The target was a thioesterase from Alphaproteobacteria, and its site was an exposed β-strand with a helix alongside.

Target sequence: MGPREAYRYWTAIPTRFSDNDMLGHINNVVYFRFFETVVVQFLIEQASLNWQTDPIVPFAIDIRCRFCRPLAYPAAVDAGLVIGTLGTSSVRYDIALHAAGDQAAAAVGHFVHVYVDRQTERPVPIPAPIRAVYERFLAP

Starting minibinder sequence: DRNVELLSLAEAYEDADRVIVIVTVRHRGERWLFMSAMEKVADDRWRRDFSDEDGLRFRLHVWREDGRLRGEIEDLN

Predicted structure:
Amino acid sequence: MGPREAYRYWTAIPTRFSDNDMLGHINNVVYFRFFETVVVQFLIEQASLNWQTDPIVPFAIDIRCRFCRPLAYPAAVDAGLVIGTLGTSSVRYDIALHAAGDQAAAAVGHFVHVYVDRQTERPVPIPAPIRAVYERFLAP
Amino acid sequence: DRNVELLSLAEAYEDADRVIVIVTVRHRGERWLFMSAMEKVADDRWRRDFSDEDGLRFRLHVWREDGRLRGEIEDLN
């Protein structure tokens, strides 16, 4: 995974001066913010998720990131996702980060959500409208 | 394959029921960053297996010692 054509949803994320470390590259933990940003934007735009009011919400349980090449402010980051695994209560987003304009990925990895009841925090099935959105974005 | 090397371990979150860690490892010259919930295996001890389709397999042991979080990797390859 990594090439742009493998991913089904894209967003551009601006970088900030404070994202850079002393060596002029984006700090490694900031990559988690990029992963979270593309996932959350996808859910808001495509599934109309309301994090504050919905009774069933996704909880992040696993994020993995392999660094291929550095990213740096001021270049924007193109973040792409595709649904890699779709379970009953869980979903894995496969994610690539590219510096804007680059064909090769700067980082690849995944982000895993488990859907839970907001009050009990116990896992529950993914709501059907959201599952239908995920199905449209599955990897081939 | 080369051994997995633990580069850093930090606590992202802890409550009564769970600990979420941020861990960085090196494997075959590449860096990997994980944020994952750990499985409690005893008082002040947690464990989780990590794997990837590119051959990375390891077990992370985490424990609290003198108020500080400590970690150790067991290569599973």

The structures were computed, and each mutant's outcome was inferred from how its predicted interface fared, with nothing measured.

In the starting design, the first running best, the binder's Arg31, Leu33 and Met35 made backbone hydrogen bonds to the target's Phe67, Cys65 and Ile63. Leu33 and Met35 also lay against the target's Phe32. On the other face of the paired strands, the binder met the target's charged Asp62, Arg64 and Arg66.

The first mutant carried asparagine in place of Glu30, glutamate in place of Leu33 and phenylalanine in place of Met35. If tested, it would be expected to fall behind the running best. No reliable pose emerged, so its contacts were unknown. Glu30 had formed a salt bridge with the target's Arg66, while Leu33 and Met35 had covered hydrophobic surface. Burying a charge at position 33 was a plausible cost, though the edits could not be separated.

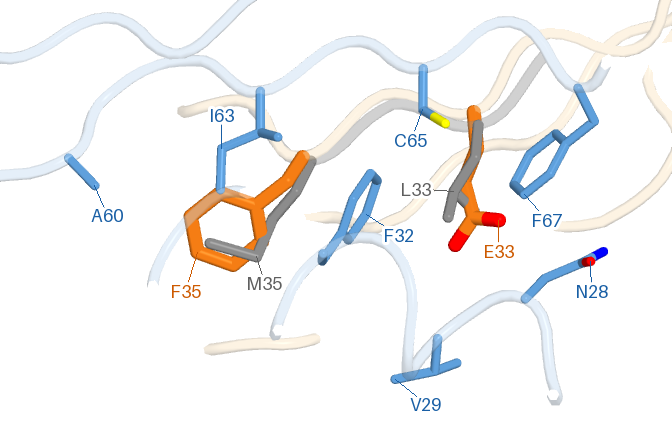
Glutamate in place of Leu33 and phenylalanine in place of Met35 near the target's Phe32, Ile63 and Phe67, with old side chains gray, new ones orange and target residues blue. Dashes in these pictures mark polar contacts in a single prediction; the text goes by what most predictions agree on, which may be fewer bonds.

With phenylalanine in place of Ile20 and valine in place of Leu33, predicted affinity fell. Again the binder could not be placed with confidence. Ile20 had made no consistent contact, whereas Leu33 had touched the target's Asn28, Phe32 and Phe67. The shorter valine may have failed to span them, or the larger residue at 20 may have disturbed the binder's fold.

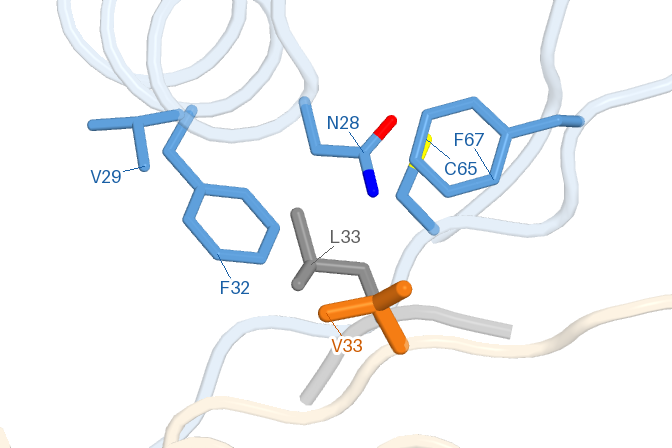
Valine in place of Leu33, with the target's Asn28, Phe32 and Phe67.

Leucine in place of Arg31, together with isoleucine in place of Phe34, greatly improved predicted binding. Leu31 gave up a hydrogen bond to the target's Asn28 but kept both the backbone bond and the packing with Phe67, a natural partner for a nonpolar side chain. Ile34, whose branched shape suits a strand, rested on the target's Arg64 as phenylalanine had. The binder's Phe50 now reached Arg64 too, and its Ala37 extended the strand pairing to the target's Ile61, although its Asp54 lost a salt bridge to Arg66. Both edits were carried forward.

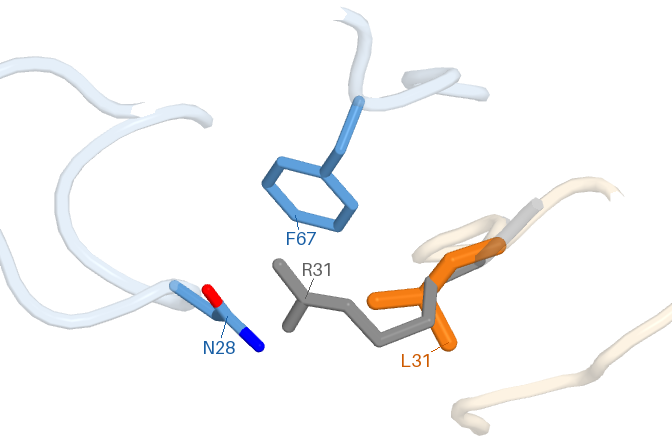
Leucine in place of Arg31, with the target's Asn28 and Phe67.

As for lysine in place of Met35 with glutamate in place of Asp52, this mutant was predicted to bind more loosely. Lys35 still lay against the target's Phe32 and Ile63 but lost methionine's contact with Ala60. Glu52, on a neighboring binder strand, preserved the salt bridge to the target's Arg64 and packed against it, while the binder's Trp32 lost touch with that arginine. Either edit could have been responsible.

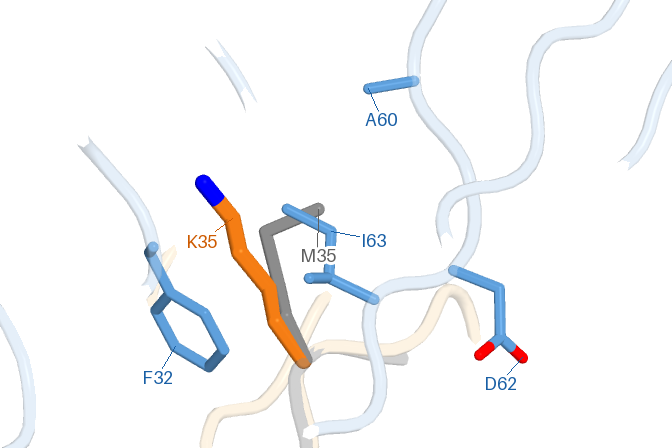
Lysine in place of Met35, with the target's Phe32, Ala60 and Ile63.

Tyrosine in place of Glu30 would be expected to trail the running best in a test. The ring rested on the target's Arg66 but could not replace glutamate's salt bridge. The binder's Asp54 regained its own bridge to Arg66, however, and its Met35 left the target's Ala60, so the contacts offered no single clear cause.

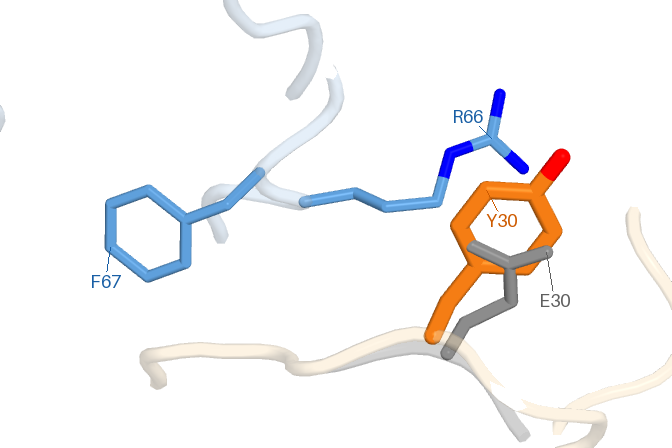
Tyrosine in place of Glu30, with the target's Arg66 and Phe67.

With glutamate in place of Asp52 as the only edit, computed affinity dropped. Both acids paired with the target's Arg64, but the binder's Trp32 again lost its contact there. In this setting the longer side chain perhaps shifted the arginine away from the indole ring. The earlier double mutant's decline therefore need not have come from its lysine.

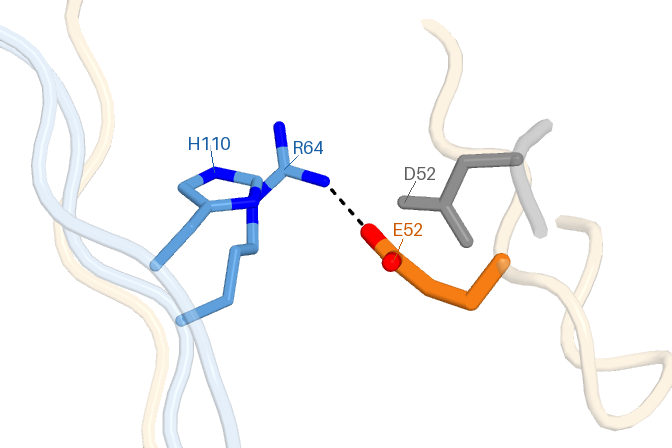
Glutamate in place of Asp52 near the target's Arg64 and His110, with the old binder laid onto the new pose.

The next mutant combined glutamate in place of Thr24, lysine in place of Met35 and aspartate in place of Glu53, and it strengthened predicted binding. Positions 24 and 53 had made no regular contact. Now Glu24 hydrogen-bonded to the target's Asn28, and Asp53, in a loop, formed a salt bridge with the target's Arg92. Lys35 again gave up Ala60, while its long aliphatic stem stayed against Phe32 and Ile63. The new polar contacts may have helped, but no edit was isolated. All three entered the running best.

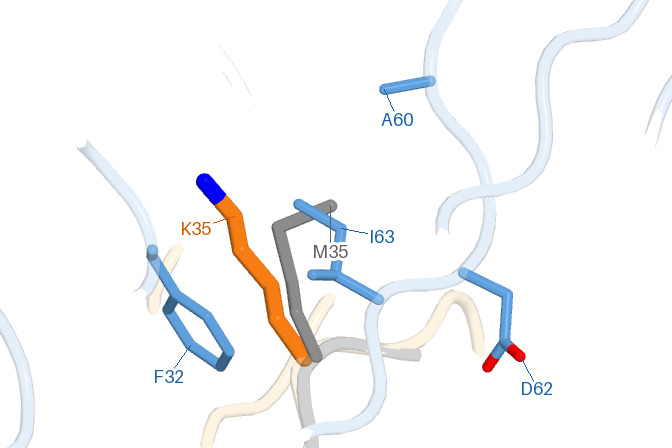
Lysine in place of Met35, with the target's Phe32, Ala60, Asp62 and Ile63.

Given aspartate in place of Trp32, the binder was predicted to hold the target less tightly. Tryptophan had stretched across the target's Arg64, Cys65 and Arg66. Aspartate reached only Arg66, and its new salt bridge came as the binder's Glu30 lost one to the same residue. The binder's Phe50 also left Arg64. A complementary charge was apparently a poor exchange for a broad ring.

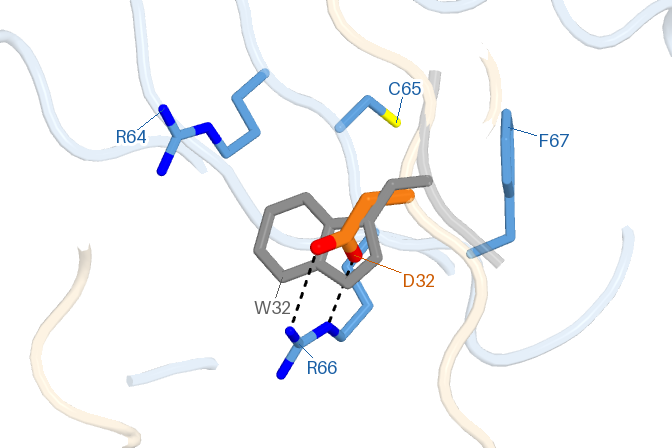
Aspartate in place of Trp32, with the target's Arg64, Cys65 and Arg66.

If phenylalanine in place of Ile34 were tested, it should, by prediction, come out behind the running best. This reversion still touched the target's Arg64, but the binder's Phe50 no longer did, suggesting that a ring crowded the space around the arginine. It also indicated that isoleucine had contributed to the earlier gain made alongside Leu31.

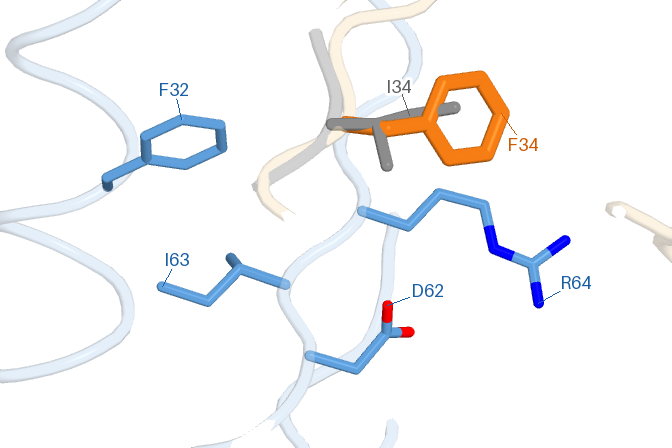
Phenylalanine in place of Ile34, with the target's Asp62 and Arg64.

With leucine in place of Ala37, predicted affinity rose. Alanine had offered the target's Ile61 only a backbone hydrogen bond. Leucine kept that bond and added side-chain packing against Ile61, so the gain probably came from burying more hydrophobic surface at the end of the paired strands. Leu37 was retained.

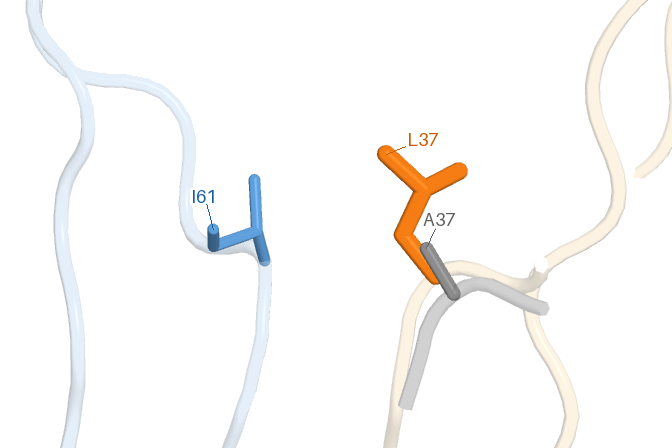
Leucine in place of Ala37, with the target's Ile61.

Tyrosine in place of Ile34 severely impaired modelled binding. Like phenylalanine, it touched the target's Arg64 while the binder's Phe50 lost contact. The binder's Ile22 and Glu24 picked up contacts with the target's Phe32 and Asn28, without making up the difference. Ring bulk was again the likely problem, though the contacts did not explain the size of the loss.

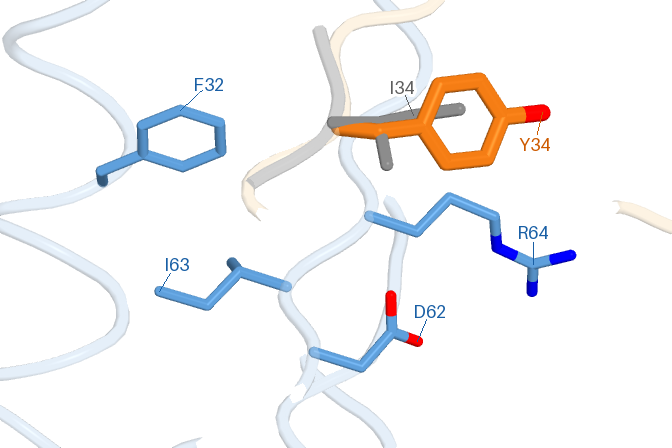
Tyrosine in place of Ile34, with the target's Phe32, Asp62 and Arg64.

For asparagine in place of Arg2, asparagine in place of Glu30 and glutamate in place of Asp52, the prediction was tighter binding. Position 2 stayed clear of the target, and Asn30 lay against the target's Arg66 without the former salt bridge. Asp52 had by now only grazed the target's Arg64, whereas Glu52 formed a salt bridge with it and also reached His110, adding packing and a hydrogen bond. Since this same edit had lost ground earlier, any benefit probably depended on the surrounding sequence. The three edits were carried forward together.

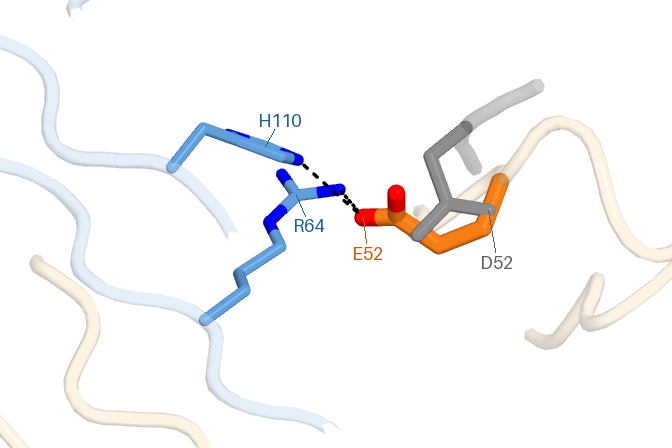
Glutamate in place of Asp52, with the target's Arg64 and His110.

A mutant with tyrosine in place of Ile34 and alanine in place of Leu37 would be expected to finish far behind the running best. Tyr34 remained on the target's Arg64, but Ala37 hardly reached Ile61, and the backbone bond there disappeared. The binder's Arg18 also lost a salt bridge to the target's Glu121. Both edits were unfavorable in other comparisons, so both probably contributed.

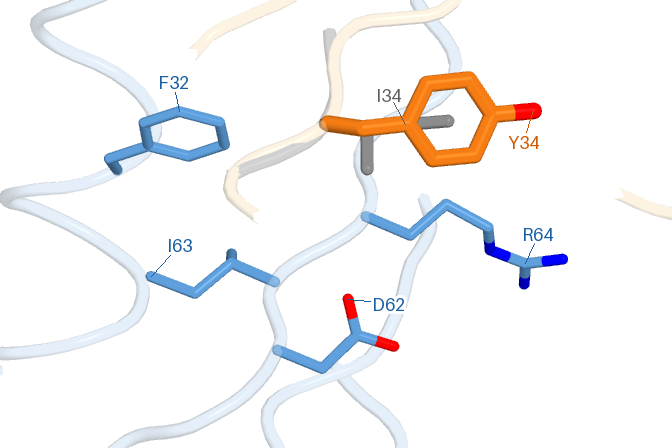
Tyrosine in place of Ile34, with the target's Asp62, Ile63 and Arg64.

With tyrosine in place of both Trp32 and Ile34, computed affinity fell sharply. Tyr32 touched only the target's Arg66, leaving Arg64 and Cys65, which the larger tryptophan had covered. Tyr34 stayed on Arg64, but the binder's Phe50 and Asn30 lost their contacts with Arg64 and Arg66, respectively. The cost of Tyr32 could not be separated from that of Tyr34.

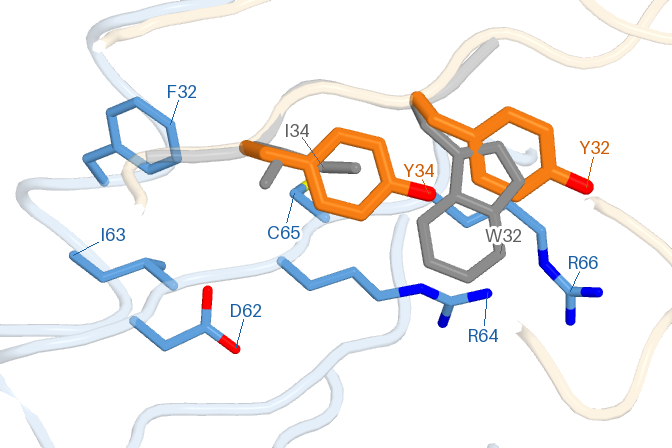
Tyrosine in place of Trp32 and Ile34, with the target's Arg64, Cys65 and Arg66.

Tyrosine in place of Ile34, tried alone on the newer running best, greatly weakened predicted binding. It still met the target's Arg64, but the binder's Phe50 left that residue and its Trp32 left Cys65. This edit was thus sufficient for a large loss even with Leu37 and Trp32 present.

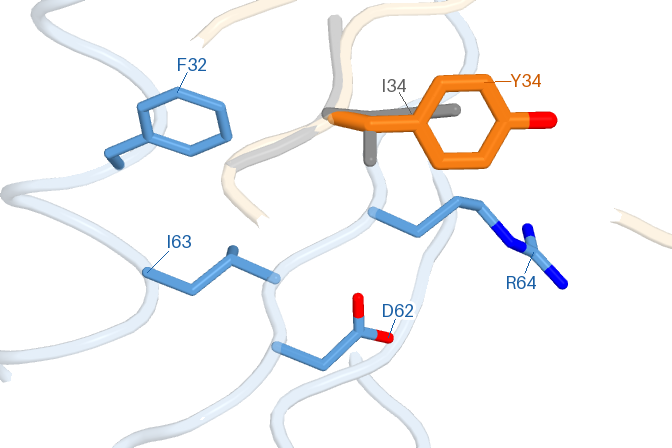
Tyrosine in place of Ile34, with the target's Ile63 and Arg64.

With serine in place of Asp1 and tyrosine in place of both Trp32 and Ile34, the binder was predicted to bind far more loosely. Neither terminal residue engaged the target. Tyr32 again reached only the target's Arg66, and although Tyr34 touched Arg64, the binder's Phe50 did not. The binder's Glu52 also lost its hydrogen bond to the target's His110. Tyr34 was the likeliest main cause.

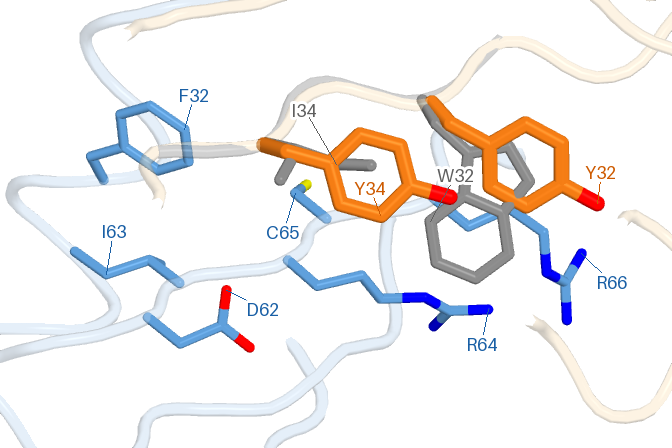
Tyrosine in place of Trp32 and Ile34, with the target's Asp62, Arg64 and Arg66.

Isoleucine in place of Leu9, tyrosine in place of Trp32 and arginine in place of Glu72 gave a mutant expected to trail the running best if tested. Positions 9 and 72 had no lasting contact before or after. Tyr32 touched the target's Arg64 and Arg66 but missed Cys65, and the binder's Glu52 parted from the target's His110. The smaller ring was a reasonable suspect, although effects of the other edits on the fold could not be excluded.

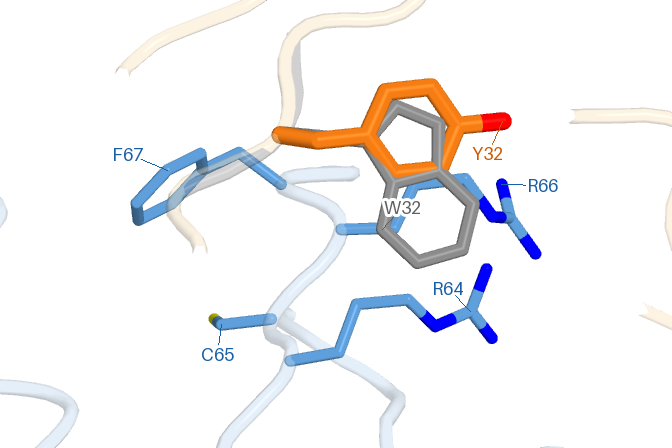
Tyrosine in place of Trp32, with the target's Arg64, Cys65 and Arg66.

The best design overall was therefore the twelfth mutant, carrying Asn2, Glu24, Asn30, Leu31, Ile34, Lys35, Leu37, Glu52 and Asp53. Its interface was modelled with confidence, and it was predicted to bind far better than the starting design.

Final sequence: DNNVELLSLAEAYEDADRVIVIVEVRHRGNLWLIKSLMEKVADDRWRRDFSEDDGLRFRLHVWREDGRLRGEIEDLN

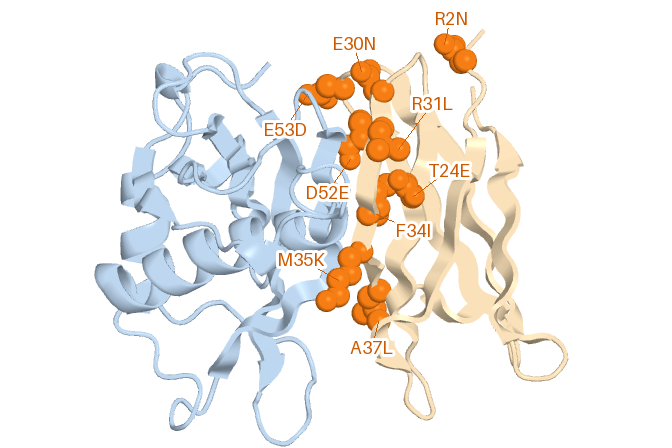
The whole final complex, with the target pale blue, the binder pale orange and side chains that differ from the start as orange spheres.

Against this target, the predictions favored a binder strand paired through its backbone with the target's Ile61, Ile63, Cys65 and Phe67. On one face, leucines at binder positions 31, 33 and 37 covered the target's Phe67, Phe32 and Ile61, and position 35 accommodated the long stem of methionine or lysine. On the other, the target's Arg64 and Arg66 were best met by broad tryptophan at 32 and compact, branched isoleucine at 34, supported by the binder's Phe50. Polar partners completed the interface: the binder's Ser36 and Arg48 for the target's Asp62, its Arg18 for Glu121 and, in a suitable background, its Glu52 for Arg64 and His110.

The predictions argued most strongly against an aromatic ring at binder position 34, especially tyrosine. They also disfavored aspartate at 32, tyrosine at 30 and alanine at 37 and, less certainly because other edits accompanied them, tyrosine at 32 and a charged or shorter side chain at 33.